User: The target is a STAS domain protein from Methanomicrobiales: MSAEITIIEGTTVVTLPRRFDTDSAPAVEKDLKPVIGRHPDRLLFDFSGTDYISSAGMRVLVKTLHTMKDGGGTVVFSSLNSHVEYVFEIAGFLKIFTICKTREKALKHLKKDG

The starting nanobody, numbered sequentially, is: QVQLQESGGGLVQAGGSLRLSCAASGNTFEDDLMGWYRQAPGKEREFVASILDDGDTMYADSVKGRFTISRDNAKNTVYLQMNSLKPEDTAVYYCAVLIFDYRGDPGFYAYWGQGTQVTVSS

Backbone model:
Amino acid sequence: MSAEITIIEGTTVVTLPRRFDTDSAPAVEKDLKPVIGRHPDRLLFDFSGTDYISSAGMRVLVKTLHTMKDGGGTVVFSSLNSHVEYVFEIAGFLKIFTICKTREKALKHLKKDG
Amino acid sequence: QVQLQESGGGLVQAGGSLRLSCAASGNTFEDDLMGWYRQAPGKEREFVASILDDGDTMYADSVKGRFTISRDNAKNTVYLQMNSLKPEDTAVYYCAVLIFDYRGDPGFYAYWGQGTQVTVSS
């Protein structure tokens, strides 16, 4: 199962699969590459449907974040459940990136900077 | 069960270097995330560095450029090379590992070491 990628008010919104793990990460990465290659100014990772992330999912995120930073784009995360949040805490993401409670708050945050 | 054993702490003068090790024993890991944290007296535990099983790393801003995290997957061991140490780096350093269980369980197992003291004198 892959990600759903849409554009909402100039923001690229990536809705991640229920399990963002070894089975889904290759497909998510494949779908992300052409989108990130266009150097979007604003990217949102929406975790509202995501129950679980593994190291494979984290690798896709880290690679995407590096590419977005090189292109000068801004990345925000939304709607983490407690399991994903703990993974982000251990990985250091909570200290480094903006995390919003909802998609709507994340979209407002990204438009304010754009 | 997994056990973590930190080593390499000690007393060092400011500007010096230390190398911490954290060896994980127990079951074999296929997917994991390993990290270092520290806690100074009277402060909350804070993130220092993390490393994914493919070698990708993240660092706290306070240690970036001075500390290097690495791992030896064959030994299930994570390292923290600490250079240009400052008195502010004084803390108990903890290693942690997240092991992602994919035996049909959509969860993870978190293990923490006992900590190793690093003291940086002026």
């Amino acid at each position: 199962m892959s990600a759903e990628i849409t554009i909402i008010e100039g923001t690229t919104v990536v809705t991640l699969p229920r399990r963002f793990d070894t089975d889904s990460a290759p497909a998510v990465e494949k779908d992300l590459k052409p989108v990130i290659g266009r150097h979007p100014d604003r990217l949102l990772f929406d975790f509202s449907g995501t129950d679980y992330i593994s190291s494979a999912g984290m690798r896709v995120l880290v690679k995407t974040l590096h590419t977005m930073k090189d292109g000068g784009g801004t990345v925000v995360f939304s709607s983490l459940n407690s399991h994903v949040e703990y993974v982000f805490e251990i990985a250091g993401f909570l200290k480094i990136f903006t995390i919003c409670k909802t998609r709507e708050k994340a979209l407002k945050h990204l438009k304010k900077d754009g | 069960q997994v056990q973590l054993q930190e080593s390499g702490g000690g007393l060092v003068q400011a500007g010096g270097s230390l190398r911490l090790s954290c060896a994980a024993s127990g079951n074999t890991f296929e997917d994991d995330l390993m990290g270092w944290y520290r806690q100074a007296p009277g402060k909350e535990r804070e993130f220092v560095a993390s490393i994914l099983d493919d070698g990708d790393t993240m660092y706290a801003d306070s240690v970036k450029g001075r500390f290097t995290i690495s791992r030896d997957n064959a030994k299930n061991t994570v390292y923290l090379q600490m250079n240009s140490l400052k008195p502010e780096d004084t803390a108990v350093y903890y290693c942690a590992v997240l092991i992602f269980d994919y035996r049909g369980d959509p969860g993870f197992y978190a293990y923490w070491g006992q900590g190793t003291q690093v003291t940086v004198s002026s």

Reply: All structures here, and all gains, losses and ties in binding, are computed rather than measured.

User: The binder's Asp31 hydrogen-bonds to target Ser55, and its Leu52 rests against target Met58 and Arg59. Does D31H+L52Y make a better or worse binder?

Reply: A much worse one, by prediction. Tyr52 adds target Val62, but His31 only grazes Ser55, and the binder's Asp53 also loses its bond to that serine. Two new rings may crowd this helix.

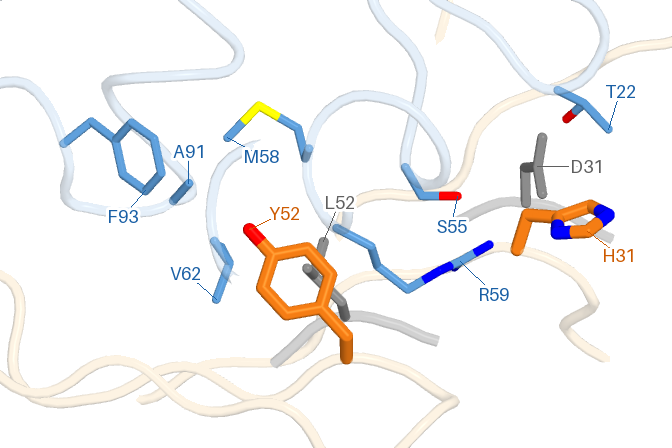
L52Y and D31H near target Ser55, Met58, Arg59 and Val62, with old side chains gray, new ones orange and target residues blue. Each close-up shows one of several predicted models, with close polar atoms joined by dashes; only those that persist from model to model count as bonds in the text.

User: Is D32N+D56I+F108Y+A110S likely stickier? On the target, Asp32 brushes Ser55, Asp56 touches Val62, Phe108 meets His83, Tyr86 and Val87, and Ala110 meets Tyr86.

Reply: Yes, likely stickier, so it becomes the incumbent. Ile56 covers target Arg59 and Val62, and Ser110 hydrogen-bonds to Tyr86 as the binder's Trp112 stops doing so. Tyr108 keeps only His83, and Asn32 has no lasting contact. Isoleucine plausibly suits a valine neighbor better than aspartate does, though no swap is isolated.

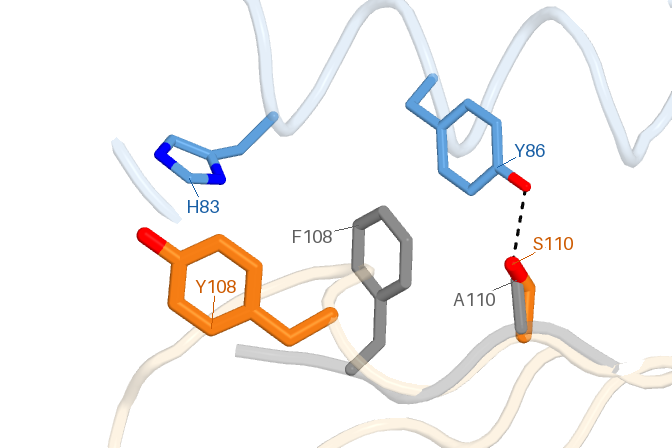
F108Y and A110S by target His83 and Tyr86, with the old binder overlaid on the new pose.

User: Estimate how D31T+M58P affects binding. Asp31 bonds to target Ser55, and binder Met58 lies against target Val62 and Phe93.

Reply: It likely impairs binding severely. Thr31 retains a backbone bond to Ser55, but Pro58 hardly reaches target Ala91 and Phe93. Proline probably leaves hydrophobic surface uncovered and may distort the strand.

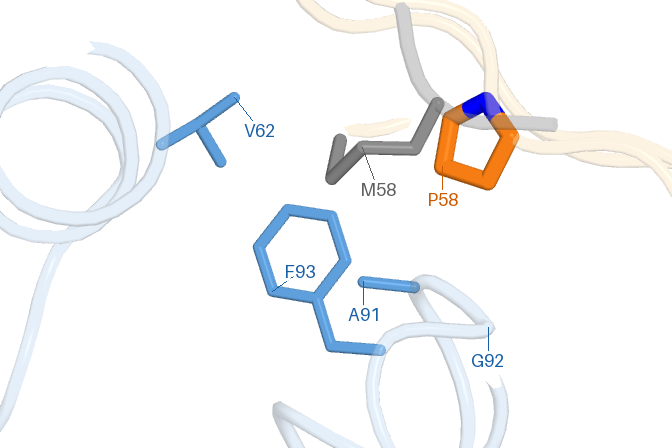
M58P near target Val62, Ala91 and Phe93.

User: Is N32D+F100Y+P106T+Y108R an improvement or a regression? Asn32 is free. On the target, Phe100 covers Ile53, Ser54, Ser55 and Val87, Pro106 skims Tyr52 and His83, and Tyr108 touches His83.

Reply: A large predicted regression. No reliable binding arrangement emerges, so contacts cannot explain it.

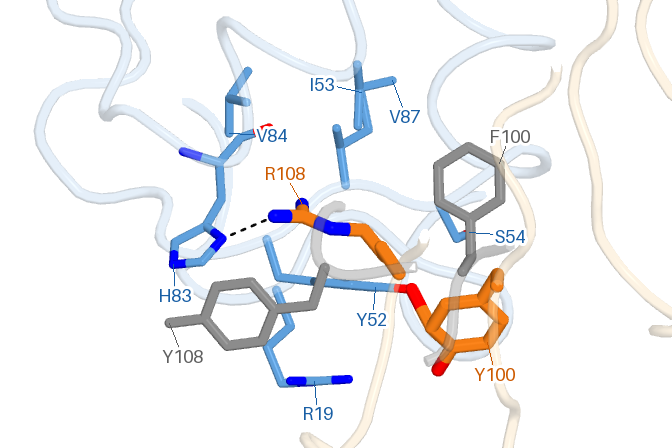
F100Y and Y108R near target Ile53, Ser54, His83 and Val87.

User: Asp31 bonds to target Ser55, and Ser50 to the backbone of target Ala91. Is D31Y+S50I better or worse?

Reply: Worse, as modelled. The binder shifts, placing Ile50 against target Phe93, while Tyr31 rests on Ser55 without bonding. Binder Glu44 gains a salt bridge to target Lys95, but binder Leu33 leaves Ile90 and Ala91. The lost hydrogen bonds may outweigh the gains.

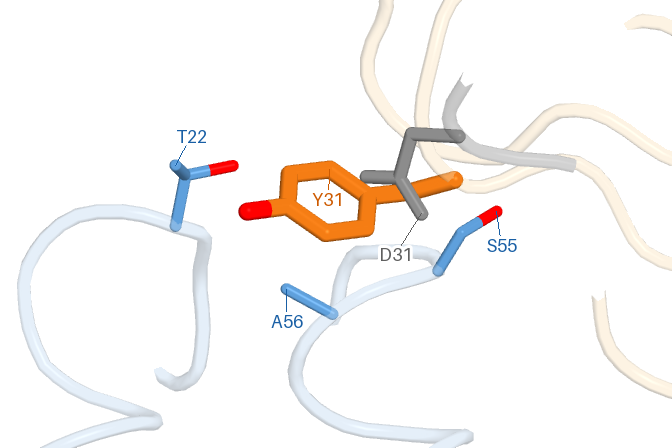
D31Y near target Ser55, with the old binder overlaid on the new pose.

User: Should S50L+T57A be stickier? Ser50 holds target Ala91, while Thr57 has no regular partner.

Reply: Yes, likely stickier, making it the incumbent. The binder shifts: Leu50 meets target Phe93, Ala57's backbone bonds to target His66, and binder Tyr37 takes over the Ala91 bond. Asp31 lets go of Ser55. Hydrophobic contact with Phe93 may help, but Ile50 offered that too, so leucine's shape or the accompanying swaps could make the difference.

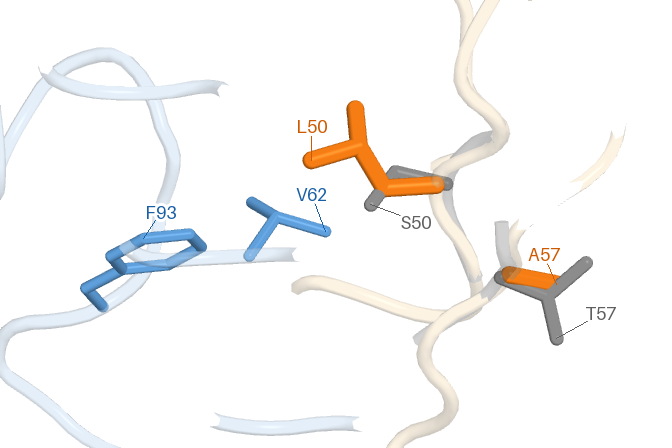
S50L and T57A near target Val62 and Phe93, with the old binder overlaid on the new pose.

User: Estimate the effect of L33I+S110L. Leu33 now touches target Ser55, and Ser110 grazes target Ile90.

Reply: It likely impairs binding greatly. Ile33 turns to target Met58 and Leu110 leans on Ile90, while binder Tyr37 moves its bond from Ala91 to Ile90 and binder Leu52 loses Lys63. The added hydrophobic contact seems to disturb the wider fit.

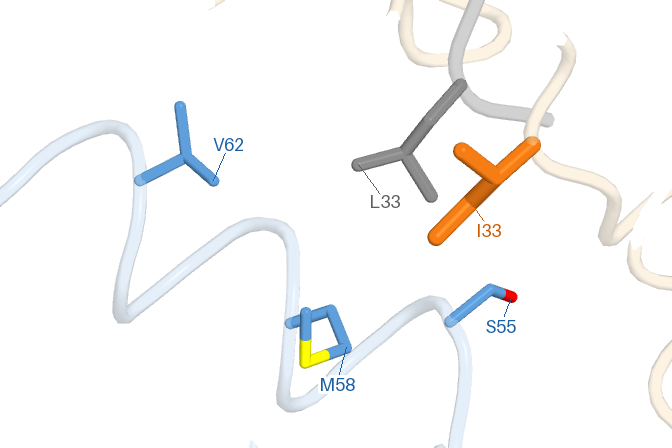
L33I near target Ser55 and Met58.

User: Does I56P+F100L+D101Y+Y108P improve on the incumbent or regress? On the target, Ile56 touches Lys63 and His66, Asp101 bonds to Tyr52, and Tyr108 meets Tyr86 and Val87. Phe100 bonds to Ser55 through its backbone and covers Ser54, Ser55, Met58, Val87 and Ile90.

Reply: A steep regression is predicted. Leu100 loses target Met58, Ile90 and the Ser55 bonds, Tyr101 loses the Tyr52 bond, and Pro56 retreats to Arg59, although Pro108 keeps its neighbors. Several anchors probably weaken together.

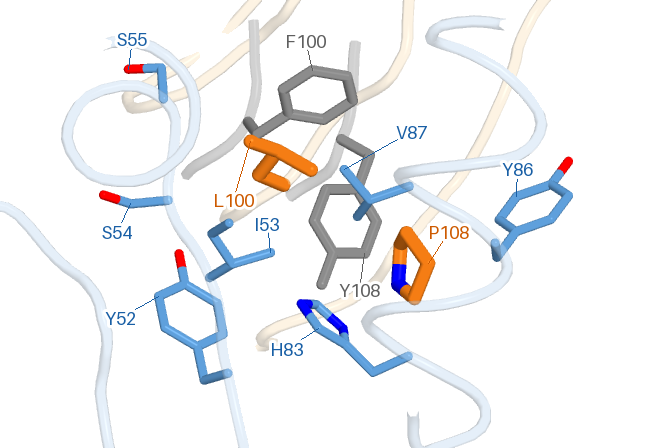
F100L and Y108P near target Ser55, Tyr86 and Val87.

User: Is D31E+D54S+I56A+F100W better or worse? On the target, Asp31 skims Ser55 and Arg59, Asp54 pairs with Lys63, Ile56 touches Lys63 and His66, and Phe100 sits between Ser55 and Ile90.

Reply: Far worse, by prediction. Trp100 keeps phenylalanine's contacts and adds target Ala91, Ala56 keeps its partners, and Glu31 makes only glancing contact. Ser54 forfeits the salt bridge, a possible cause, though tryptophan's bulk may also cost.

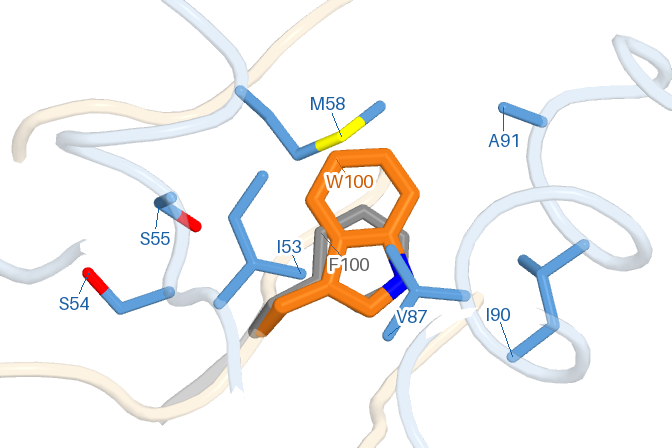
F100W near target Ser55, Met58, Ile90 and Ala91.

User: Is D31T+L52Q+D54W+Y108V likely stickier? On the target, Asp31 brushes Ser55 and Arg59, Leu52 spans Arg59, Val62 and Lys63, Asp54 pairs with Lys63, and Tyr108 touches Tyr86 and Val87.

Reply: No, likely far less sticky. The mutant finds no dependable placement, so the cause is unclear, though it removes both a hydrophobic contact and a charge partner for target Lys63.

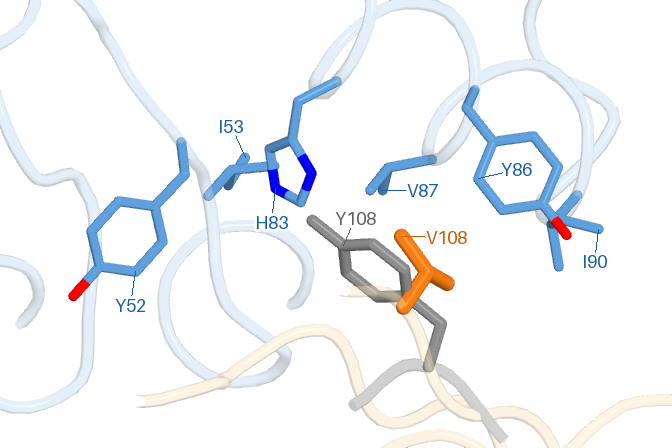
Y108V near target Tyr86 and Val87.

User: Estimate what F100N does alone. Phe100 fills the space among target Ser54, Ser55, Met58, Val87 and Ile90.

Reply: It likely impairs binding sharply. Asn100 keeps only Ser54 and one backbone bond to Ser55. This single swap implicates position 100 directly: a small polar amide apparently cannot replace a ring against those hydrophobic target residues.

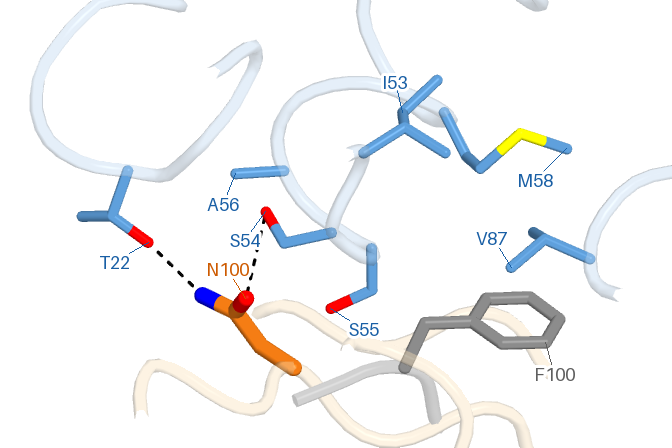
F100N near target Ser54, Ser55, Met58 and Val87.

User: Gly107 makes no sustained target contact. Is G107E an improvement or a regression?

Reply: A predicted improvement, and the new incumbent. Glu107 makes no steady contact either, but binder Tyr109 gains target His83 and Tyr86, and binder Pro106 gains Tyr86 as Tyr108 leaves it. Replacing flexible glycine may reshape CDR3, the third binding loop.

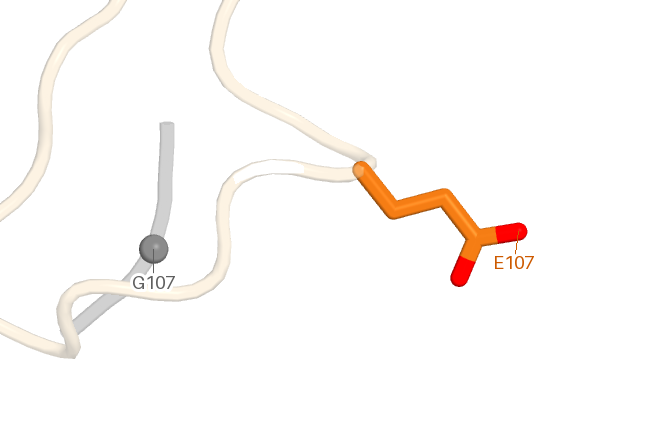
G107E, with the old binder overlaid on the new pose and no target residue near enough to draw.

User: Is L50S+D53L+Y59N+Y109W better or worse? On the target, Leu50 touches Phe93, Asp53 pairs with Arg59, Tyr59 grazes Lys69, and Tyr109 covers His83, Tyr86, Val87 and Ile90.

Reply: Much worse, as computed. The binder shifts, Ser50 regains target Ala91 and Asn59 brushes Ile96, but Leu53 and Trp109 disengage. Losing a salt bridge and the aromatic cover together probably explains it.

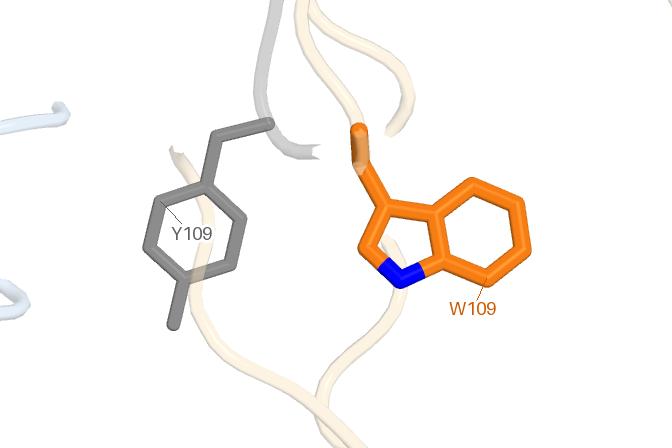
Y109W, with the old binder overlaid on the new pose and no target residue near enough to draw.

User: Binder Tyr102 bonds through its backbone to target Tyr52. Is Y102W likely stickier?

Reply: No, likely about unchanged, so the incumbent stays. Trp102 keeps the bond and adds contact with target Arg19 and Tyr52. Either ring supports the backbone bond, and the extra surface seems to contribute little.

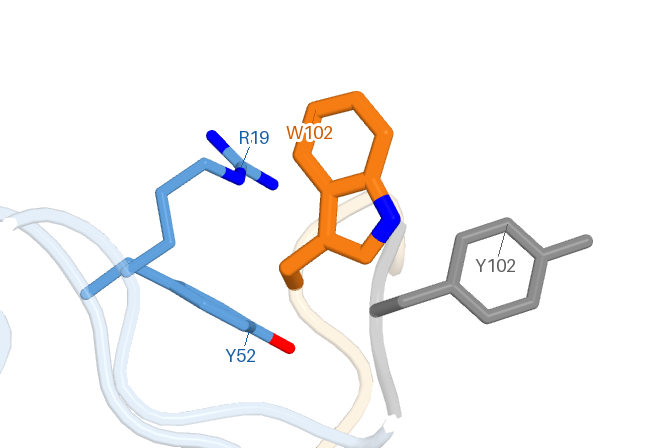
Y102W beside target Arg19 and Tyr52.

User: Estimate the effect of D31R+L52N+I56L+I99V. On the target, Asp31 now pairs with Arg59, Leu52 spans Arg59, Val62 and Lys63, Ile56 touches Lys63 and His66, and Ile99 skims Ser55.

Reply: It likely impairs binding heavily, with no trustworthy pose to inspect. Arg31 could repel target Arg59, and Asn52 is an unlikely match for Val62, but both are conjecture.

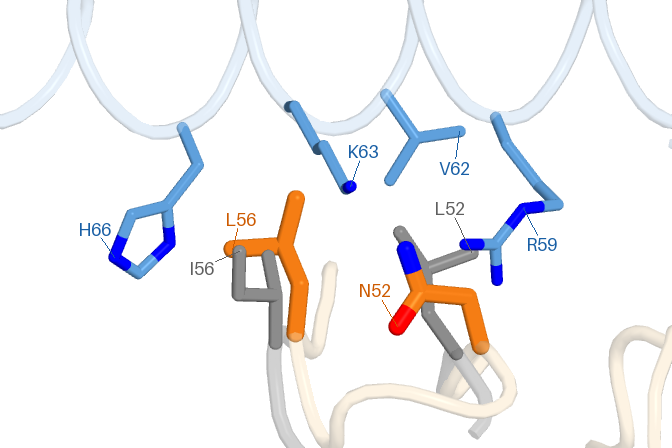
L52N and I56L, laid onto the earlier pose near target Arg59, Val62, Lys63 and His66.

User: Is I99L+F100Y+G104S+P106D an improvement or a regression? On the target, Ile99 brushes Ser55, Phe100 bonds to Ser55 and reaches Ile90, Gly104 grazes Tyr52, and Pro106 rests on Tyr86.

Reply: A large modelled regression. Tyr100 loses Ile90 and the Ser55 bonds, the other swapped residues lose contact, and binder Tyr109 leaves target His83 and Tyr86. The loop seems to sit less snugly.

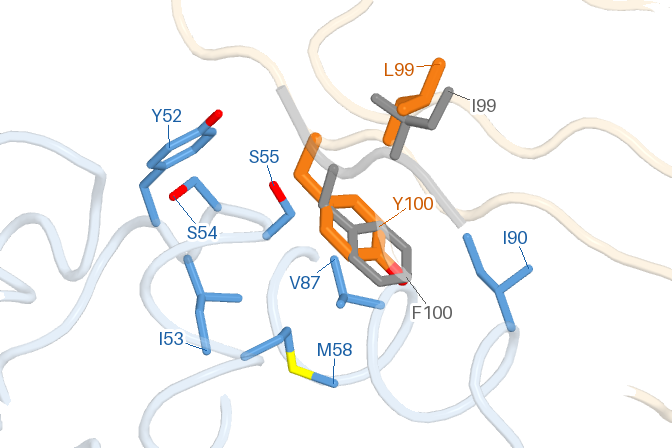
F100Y and I99L near target Ser55, Met58, Val87 and Ile90.

User: Is L33A+L52I+Y102L+Y109L better or worse? On the target, Leu33 touches Ser55 and Arg59, Leu52 spans Arg59, Val62 and Lys63, Tyr102 bonds to Tyr52, and Tyr109 covers His83, Tyr86, Val87 and Ile90.

Reply: Far worse, by prediction. Ala33, Leu102 and Leu109 all fall out of steady contact, and Ile52 loses target Arg59. The smaller or differently branched side chains probably cannot reach as far.

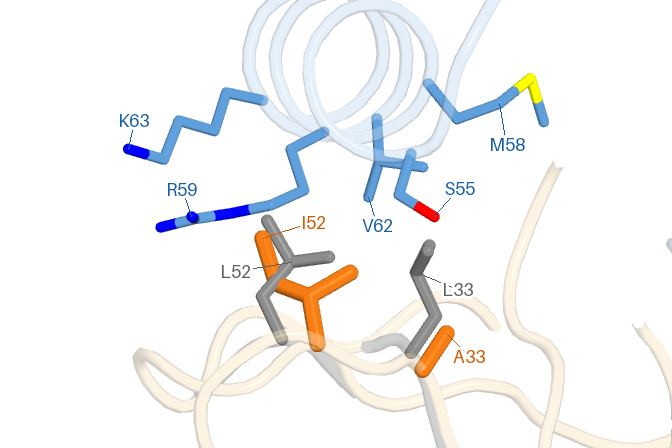
L52I and L33A near target Ser55, Arg59, Val62 and Lys63.

User: Which design comes out best?

Reply: The one carrying D32N+S50L+D56I+T57A+G107E+F108Y+A110S, predicted to bind far better than the start, with a confidently modelled interface: QVQLQESGGGLVQAGGSLRLSCAASGNTFEDNLMGWYRQAPGKEREFVALILDDGIAMYADSVKGRFTISRDNAKNTVYLQMNSLKPEDTAVYYCAVLIFDYRGDPEYYSYWGQGTQVTVSS

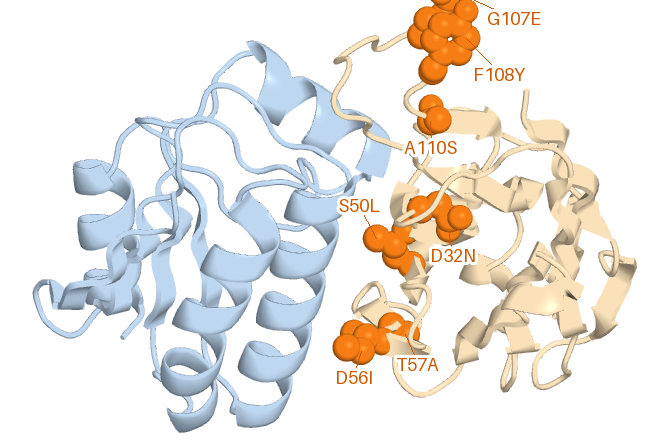
The final complex, with the target pale blue, the binder pale orange and side chains that differ from the start as orange spheres.

User: What does this target want from a binder?

Reply: The predictions favor phenylalanine at binder position 100, against target Met58, Val87 and Ile90, with its backbone bonded to Ser55. They also favor Tyr109 over the target's His83-to-Ile90 stretch, apparently positioned by Glu107. Position 102 accepts tyrosine or tryptophan.

Hydrophobic binder residues carry much of the rest: Leu50 and Met58 by target Phe93, and Leu33, Leu52 and Ile56 along the helix from Ser55 to His66. Binder Tyr37 bonds to target Ala91. Acidic side chains answer the target's positive charges: Asp31 and Asp53 with Arg59, Asp54 with Lys63, Asp61 with Lys69, and Glu44 with Lys95.

The predictions argue most directly against a small polar residue at 100. Less certainly, since these swaps came in groups, they disfavor replacing Leu33, Leu52 or Tyr109, removing the aspartates facing Arg59 and Lys63, and putting proline at 56 or 58.